Side-chain changes in a nanobody modelled against a CHY-type domain

The site on this CHY-type domain-containing protein from Salimicrobium poses a mixed chemical problem. A stretch rich in glutamate, running from a helix into a loop, lies beside aliphatic and aromatic side chains. A binder has to accommodate charged groups that are costly to strip of water while also covering nonpolar surface.

Target sequence: MDIHGIRLDDKTRCRHYHNYEDVVAIKFYCCGEYYACIKCHEEMTEHEVEVWPSERQGESGIYCGNCRKEMAVEVYKEQTECPYCAHPFNAGCRFHFPYYFE

Starting nanobody (VHH) sequence: QVQLVESGGGLVQAGGSLRLSCAASRRRRRINLDAWFRQAPGKEREFVAKIDYKGGETTYGDSVKGRFTISRDNAEYLVYLQMDSLKPEDTAVYYCAAGILSLSTENPEAFLYWGQGTQVTVSS

Modelled complex:
Amino acid sequence: MDIHGIRLDDKTRCRHYHNYEDVVAIKFYCCGEYYACIKCHEEMTEHEVEVWPSERQGESGIYCGNCRKEMAVEVYKEQTECPYCAHPFNAGCRFHFPYYFE
Amino acid sequence: QVQLVESGGGLVQAGGSLRLSCAASRRRRRINLDAWFRQAPGKEREFVAKIDYKGGETTYGDSVKGRFTISRDNAEYLVYLQMDSLKPEDTAVYYCAAGILSLSTENPEAFLYWGQGTQVTVSS
């Protein structure tokens, strides 16, 4: 699986967000590619961002870098930790949801 | 790498005016230079003004309404904060902030890019 990002570690943390909890990579609806964060996508691409429409959020679009499993967008939005490995997710990420999801 | 740079801060007497400017180090069409925040010593960062990228609608914090005006020069990718009738309580470090999409929030955590700040000091 190809996860894109600037200075990625083995848990998909990038240079922009590198705390213990920053293990989530997002499949961007505009291109279908995984990036570690919105800033990575902005810095690495030239196309416009498009968000996941509400009716498509049952599809896989979230990757946990700790256990290397994918989950549906809608599953992720309701979690404070990975449902597979229990690794905590960064609680502040919800303020960035409008950049990813309708 | 996008960096925001504020300018125009300084020392001014109460009742005076200052105009702050904010520019991005790189011109990116997707980056919306759209908000000002401020932080006084020992206080939390406070919303000052926001201008919506698409419609040009402006929003102000209660403490600055009627005295401050946010504006944007789309051709030059600049945002300004005109500060009139300044009070000692306006003394703070002023920050510009930007996102990629227009946001309808005043929450600082939603903004992706921040400047390093410019000091404004209003003497009595």

All structures and effects on binding described here are computed, so they are presumably reasonable guesses but have not been measured. Numbering runs sequentially along each chain and follows no antibody scheme. Every mutation is in the binder, and each design is compared with the incumbent, the best so far, which gives way only to a better one. At the start, the binder's CDR1 faces the acidic stretch, while its CDR3 lies across the target's I38, K39, F95, H96 and Y99.

The first design changes L to F at position 103 and L to M at position 112, both in CDR3, and the modelled interface deteriorates. The original L103 rests on the target's Y99, while L112 sits among the target's I38, K39, H96 and Y99 and hydrogen bonds to K39 through its backbone. The variant cannot be placed reliably. Both replacements remain hydrophobic, so shape may be the difficulty.

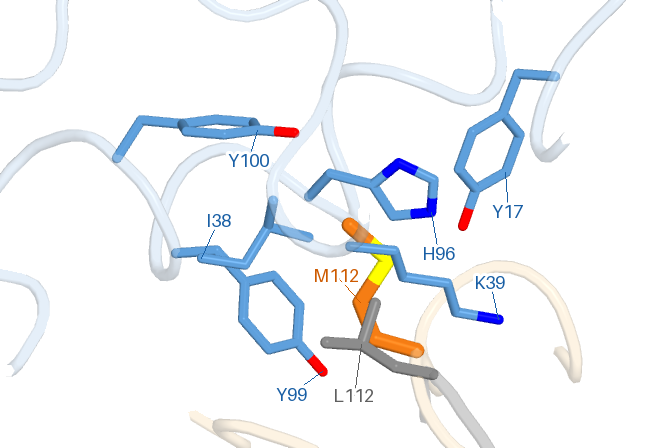
L to M at position 112 near target I38, K39, H96 and Y99, with the old side chain gray, the new one orange and target residues blue. Throughout, dashed lines are the polar contacts of just the one model drawn; some don't hold up in repeat predictions, and the text doesn't count them.

With R to F at position 30, in CDR1, computed binding goes down. The arginine forms a salt bridge with the target's E42, hydrogen bonds to the backbone of E42, T45 and H47, and lies along E42, H47 and E48. Phenylalanine can supply none of the polar bonds, which this design apparently needs, and the binder's position becomes uncertain.

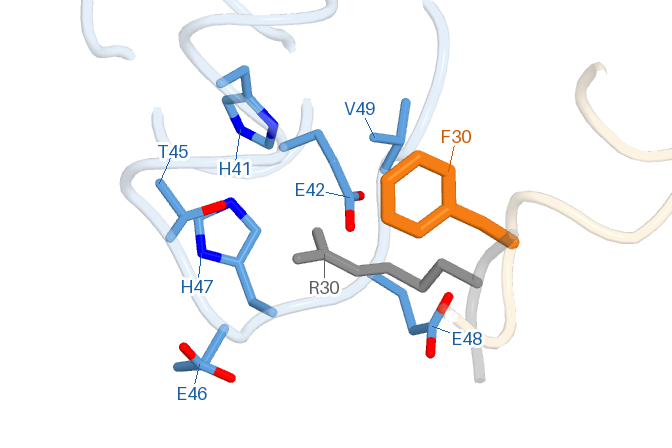
R to F at position 30, laid onto the earlier pose, beside target E42, T45, H47 and E48.

Combining L to W at position 103 with L to Y at position 112 gives what is expected to be a much weaker binder. No dependable arrangement emerges to replace the leucines' contacts around the target's Y99. Two large rings may crowd this surface, although their separate effects are unknown.

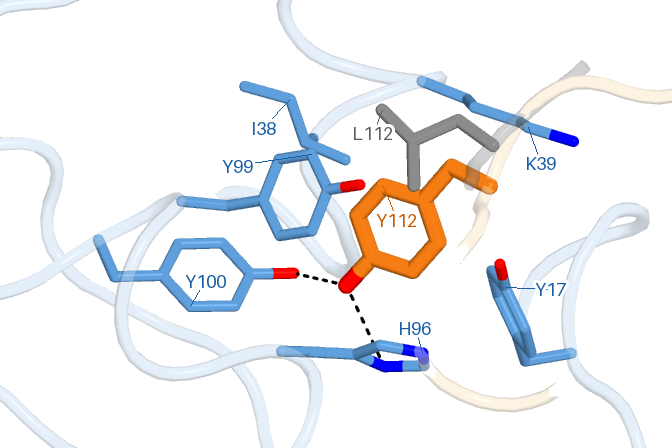
L to Y at position 112 among target I38, K39, H96 and Y99.

The next design carries N to H at position 32 in CDR1 and L to R at position 101 in CDR3, and the modelled interface improves. Neither residue at 32 touches the target consistently. At 101, leucine meets only the target's Y99, whereas arginine also reaches V51 and hydrogen bonds to the backbone of P98. The binder's I100 gains contact with the target's V49, and R30 trades its packing against E42 for a bond to the E46 backbone. Arginine's long stem and polar tip offer a plausible explanation, though an indirect contribution from H32 is possible. Both mutations enter the incumbent.

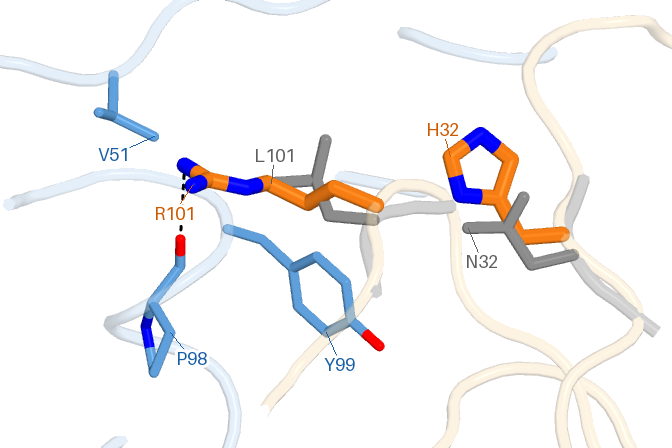
L to R at position 101 and N to H at position 32, with target V51, P98 and Y99.

After Y to E at position 113, in CDR3, the nanobody is predicted to bind far more weakly. The tyrosine lies against the target's K39, and without it the model finds no convincing complex. Glutamate might in principle pair with that lysine, but it removes the ring and brings negative charge near the target's E42.

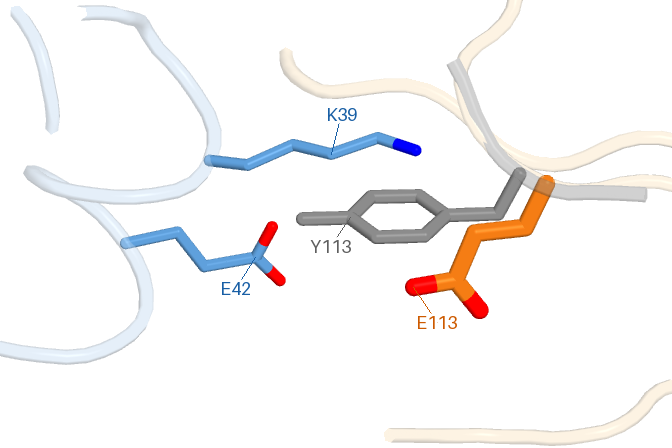
Y to E at position 113 beside target K39 and E42.

Two CDR1 mutations, R to F at position 28 and I to V at position 31, send computed binding sharply down. In the incumbent, R28 makes salt bridges with the target's E42 and E46 and hydrogen bonds to the backbone of E42 and T45, while I31 leans on E42. The variant has no well-defined placement. Losing the charge is the more drastic chemical change, but it is not tested alone.

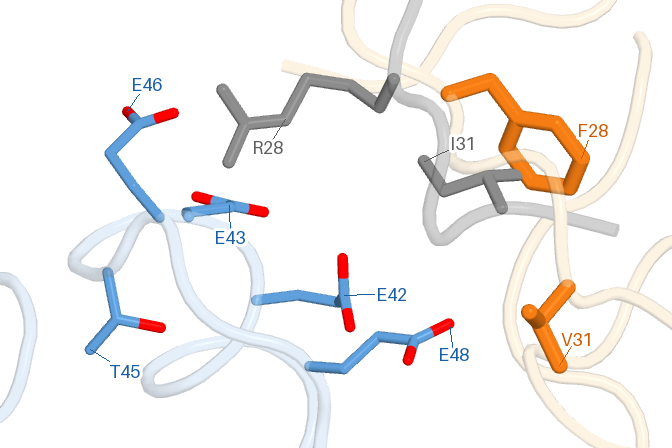
R to F at position 28 and I to V at position 31, near target E42, T45 and E46.

Pairing I to V at position 31 with G to D at position 99, in CDR3, yields a design expected to be a weaker binder. Valine preserves the contact with the target's E42, and aspartate meets the target's Y99, which glycine only grazes. The binder's I100, however, loses the target's V49. The added contact may not repay the cost of putting a carboxylate against an aromatic ring.

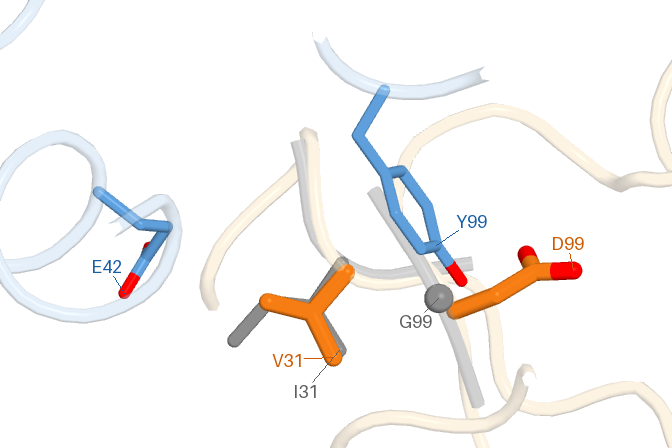
I to V at position 31 and G to D at position 99, with target E42 and Y99.

The modelled interface deteriorates with R to A at position 28 and R to H at position 30. Alanine makes no lasting contact. Histidine lies against the target's H47 and E48 and keeps a hydrogen bond to the E46 backbone, but the salt bridges of both arginines disappear. This probably leaves the acidic stretch short of positive partners.

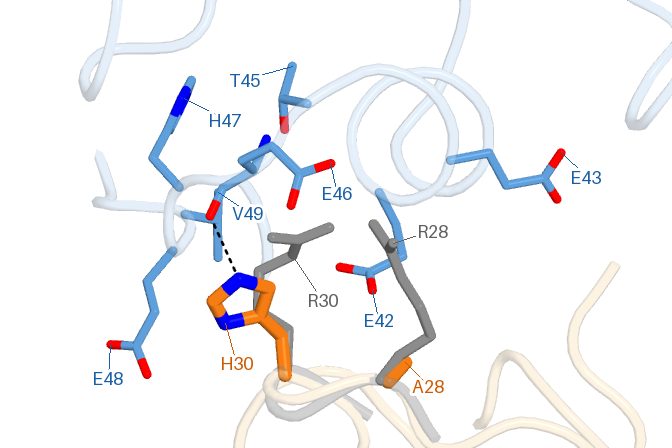
R to A at position 28 and R to H at position 30, facing target E42, E46, H47 and E48.

A design with only L to I at position 112 is predicted to bind more weakly. Like leucine, isoleucine touches the target's I38, H96 and Y99 and keeps the backbone bond to K39. The binder's Y113 gains a hydrogen bond to E42, while R30 loses its bond to the E46 backbone. These contacts do not readily explain the decline; branching closer to the backbone may subtly impair the fit.

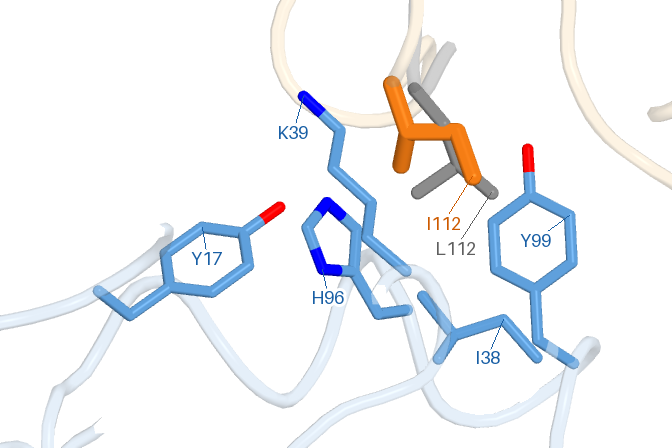
L to I at position 112 among target I38, K39, H96 and Y99.

When N to F at position 107, in CDR3, accompanies L to I at position 112, computed binding falls steeply. Asparagine rests against the target's F95, but phenylalanine finds no steady partner. Isoleucine retains leucine's contacts and also touches K39, while the binder's R101 comes away from the target's Y99. Since I112 alone costs less, F107 appears to add to the damage.

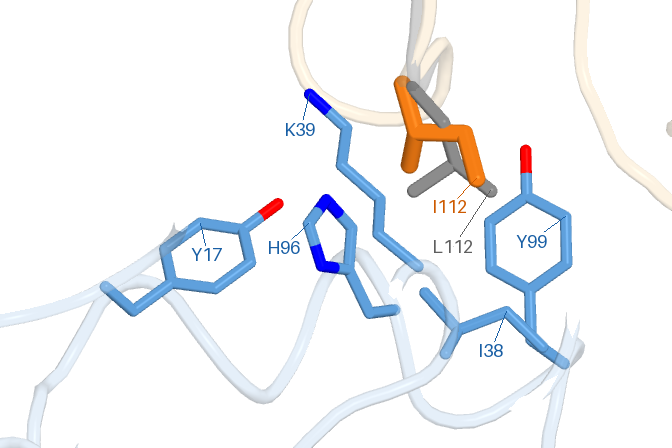
L to I at position 112, as modelled in the double mutant, with target I38, K39, H96 and Y99.

Changing L to R at position 112 is expected to make a much weaker binder. The leucine's seat among the target's I38, H96 and Y99 is largely nonpolar, and no trustworthy pose is found with arginine. A long cation is probably hard to accommodate there, especially beside the target's K39.

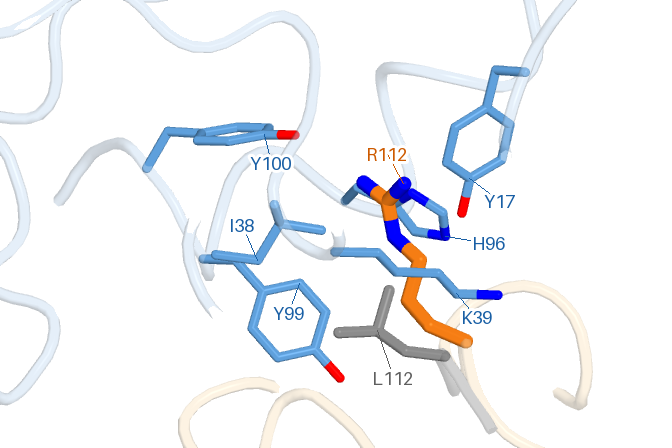
L to R at position 112, laid onto the earlier pose, near target I38, K39, H96 and Y99.

For L to W at position 103 together with N to V at position 107, computed binding goes down. Valine keeps the contact with the target's F95, but tryptophan lies against R94 and F95 instead of leucine's partners, P98 and Y99. The binder's R101 also loses Y99, and R30 loses E46. The larger ring may be finding room at the expense of contacts elsewhere.

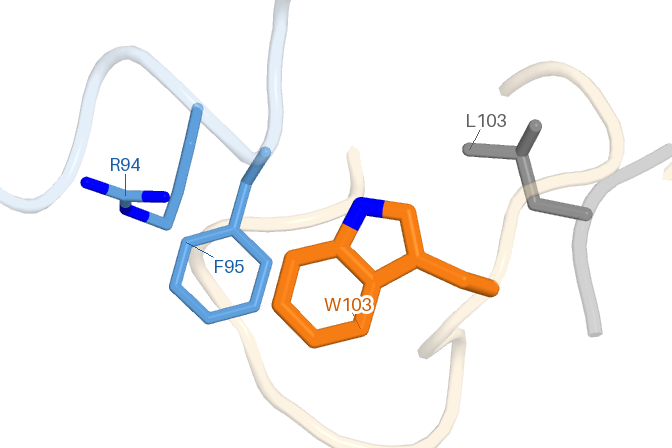
L to W at position 103 near target R94 and F95, with the old binder laid onto the new pose.

With R to K at position 29 in CDR1 and A to V at position 110 in CDR3, the nanobody is predicted to bind more tightly. Lysine only brushes the target's E48, where arginine has a salt bridge. Valine keeps alanine's backbone hydrogen bond to the target's Y99 and adds nonpolar contact with it, although the binder's R101 loses V51 and N107 loses F95. Better coverage of the tyrosine could explain the gain, but the mutations are not separated. This design becomes the incumbent.

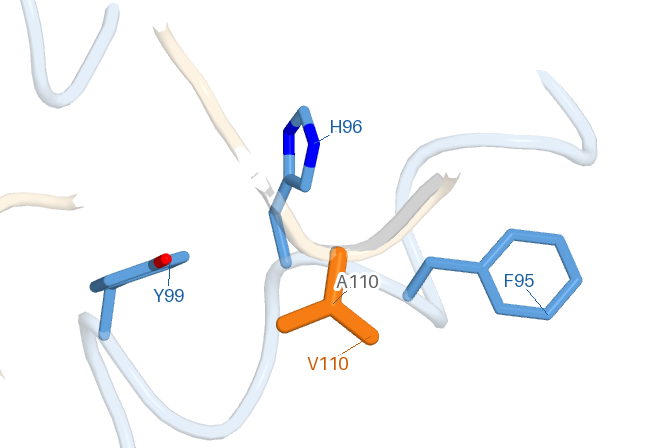
A to V at position 110 beside target F95, H96 and Y99.

Next come R to F at position 30 and I to L at position 100, in CDR3, and computed binding goes up. Phenylalanine gives up arginine's salt bridge and hydrogen bonds and lies against the target's H47 and E48. Leucine keeps isoleucine's partners, I38, E42 and Y99. The binder's R101 now reaches V49 and V51, while R28 loses some packing against E42. Because F30 alone is unfavorable in the starting design, its value seems to depend on L100 or the mutations adopted since. Both changes are carried forward.

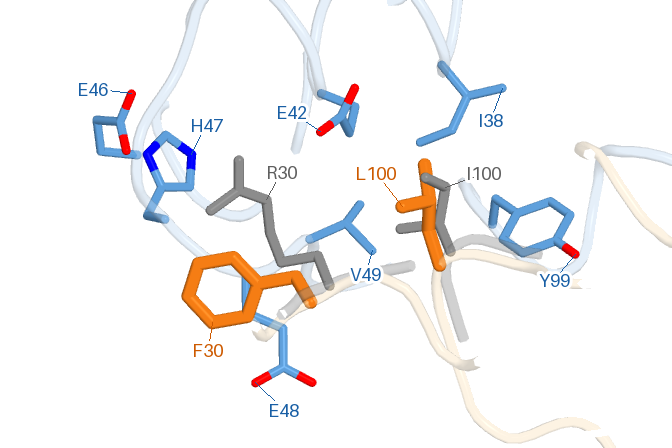
R to F at position 30 and I to L at position 100, with target I38, E42, H47, E48 and Y99.

On changing G to L at position 99, the modelled interface improves. Leucine, like glycine, scarcely meets the target's Y99, so direct contact does not account for the result. The binder's Y113 gains a hydrogen bond to the target's E42, suggesting that leucine may steady or reposition CDR3. The mutation joins the incumbent.

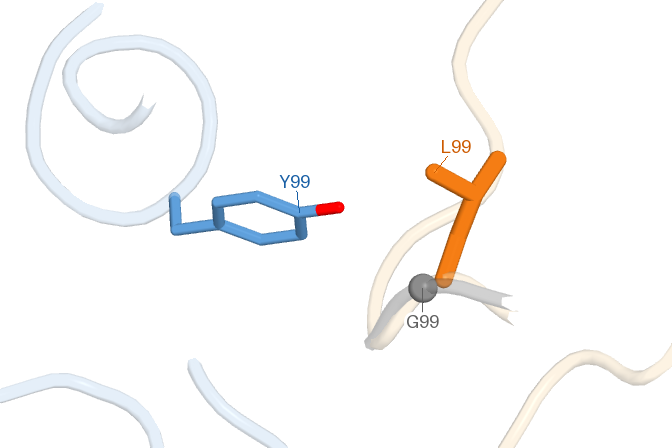
G to L at position 99 near target Y99.

A design bearing F to L at position 30 and L to I at position 99 is predicted to bind much more weakly. L30 still touches the target's H47 and E48, and I99 comes into closer contact with the target's Y99. However, the binder's R101 loses V49 and its hydrogen bond to the P98 backbone. Isoleucine may displace CDR3, or the smaller residue at 30 may cover its partners less well.

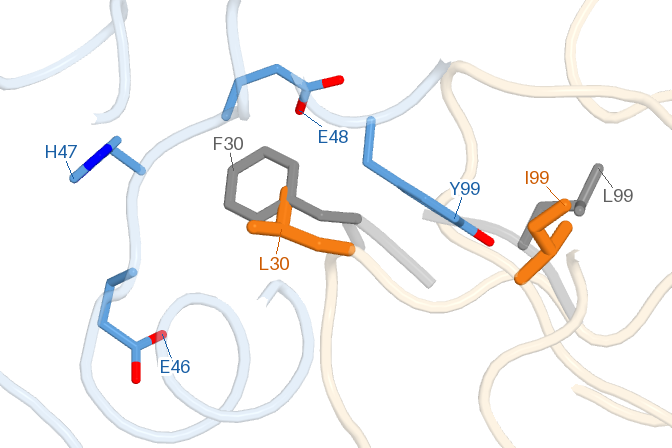
F to L at position 30 and L to I at position 99, with target H47, E48 and Y99.

The modelled interface deteriorates severely with L to V at position 100 and L to Y at position 112. Both leucines touch the target's I38 and Y99, and the variant cannot be positioned with any certainty. Shortening one side chain while enlarging the other probably spoils their shared fit.

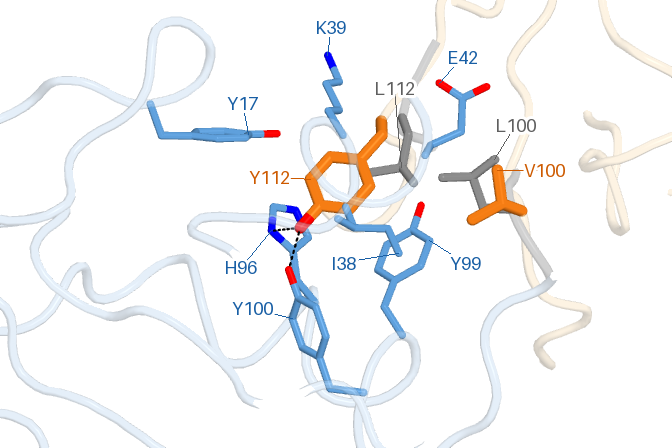
L to V at position 100 and L to Y at position 112, near target I38, E42, H96 and Y99.

Restoring two starting residues, by L to G at position 99 and V to A at position 110, lowers computed binding. Glycine stays at the margin of the interface, and alanine keeps the backbone bond to the target's Y99 without valine's packing. The binder's N107 regains the target's F95, but L103 loses P98 and the framework residue Q1 loses a hydrogen bond to R15. The result agrees with the earlier gain from L99 without isolating V110.

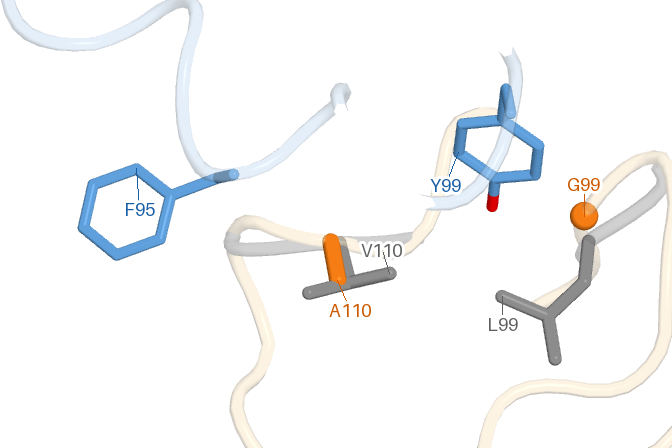
L to G at position 99 and V to A at position 110, with target F95 and Y99.

With R to N at position 28 and L to F at position 99, the design is expected to be a far weaker binder. Its placement on the target is unresolved. Asparagine is too short and lacks the charge to reproduce arginine's bridges to the target's E42 and E46, and a ring in place of the peripheral L99 could also disturb CDR3.

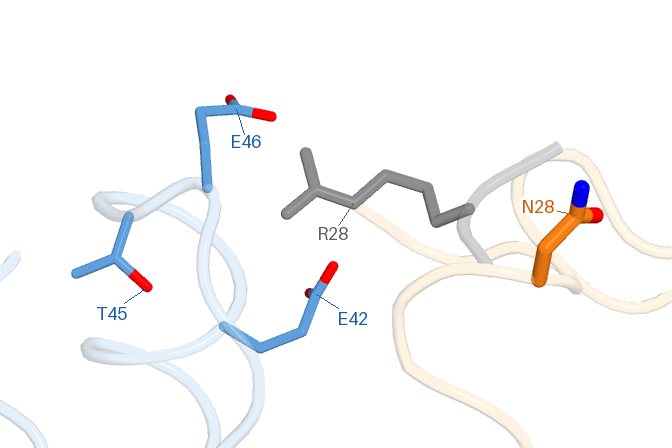
R to N at position 28, laid onto the earlier pose, near target E42, T45 and E46.

The best design overall is the incumbent carrying K29, F30, H32, L99, L100, R101 and V110. It is predicted to bind far more tightly than the starting nanobody, and its interface is modelled with confidence.

Final sequence: QVQLVESGGGLVQAGGSLRLSCAASRRRKFIHLDAWFRQAPGKEREFVAKIDYKGGETTYGDSVKGRFTISRDNAEYLVYLQMDSLKPEDTAVYYCAALLRSLSTENPEVFLYWGQGTQVTVSS

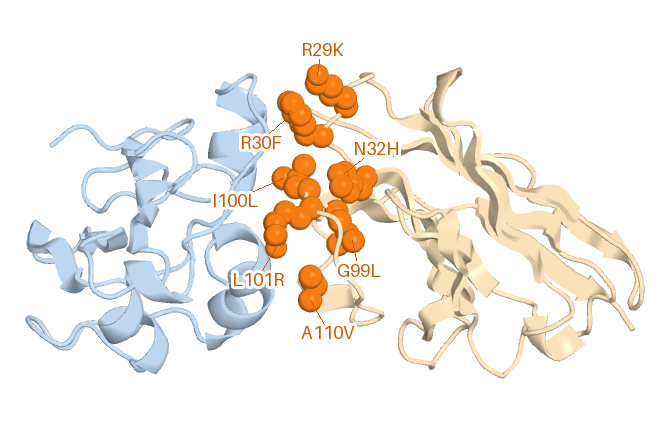
The final complex, with the target pale blue, the binder pale orange and side chains that differ from the start as orange spheres.

Against this target, the predictions favor a positive anchor for the acidic stretch and closely fitted nonpolar side chains around the target's I38 and Y99. Arginine at binder position 28 serves the target's E42 and E46, and every design replacing it fares worse, though always with a second mutation. With R28 present, position 30 can offer phenylalanine to the target's H47 and E48, but this is favored only alongside other changes.

In CDR3, the preferred set is leucine at 100, 103 and 112, valine at 110, and arginine at 101 reaching the backbone of the target's P98. Single mutations give the clearest support, for leucine at 112, tyrosine at 113 against the target's K39, and leucine over glycine at 99. The predictions disfavor charge or even altered branching at 112 and glutamate at 113. Less directly, they argue against aromatic rings at 103, 107 and 112, and against side chains at 99 that press on the target's tyrosine while neighboring contacts are lost.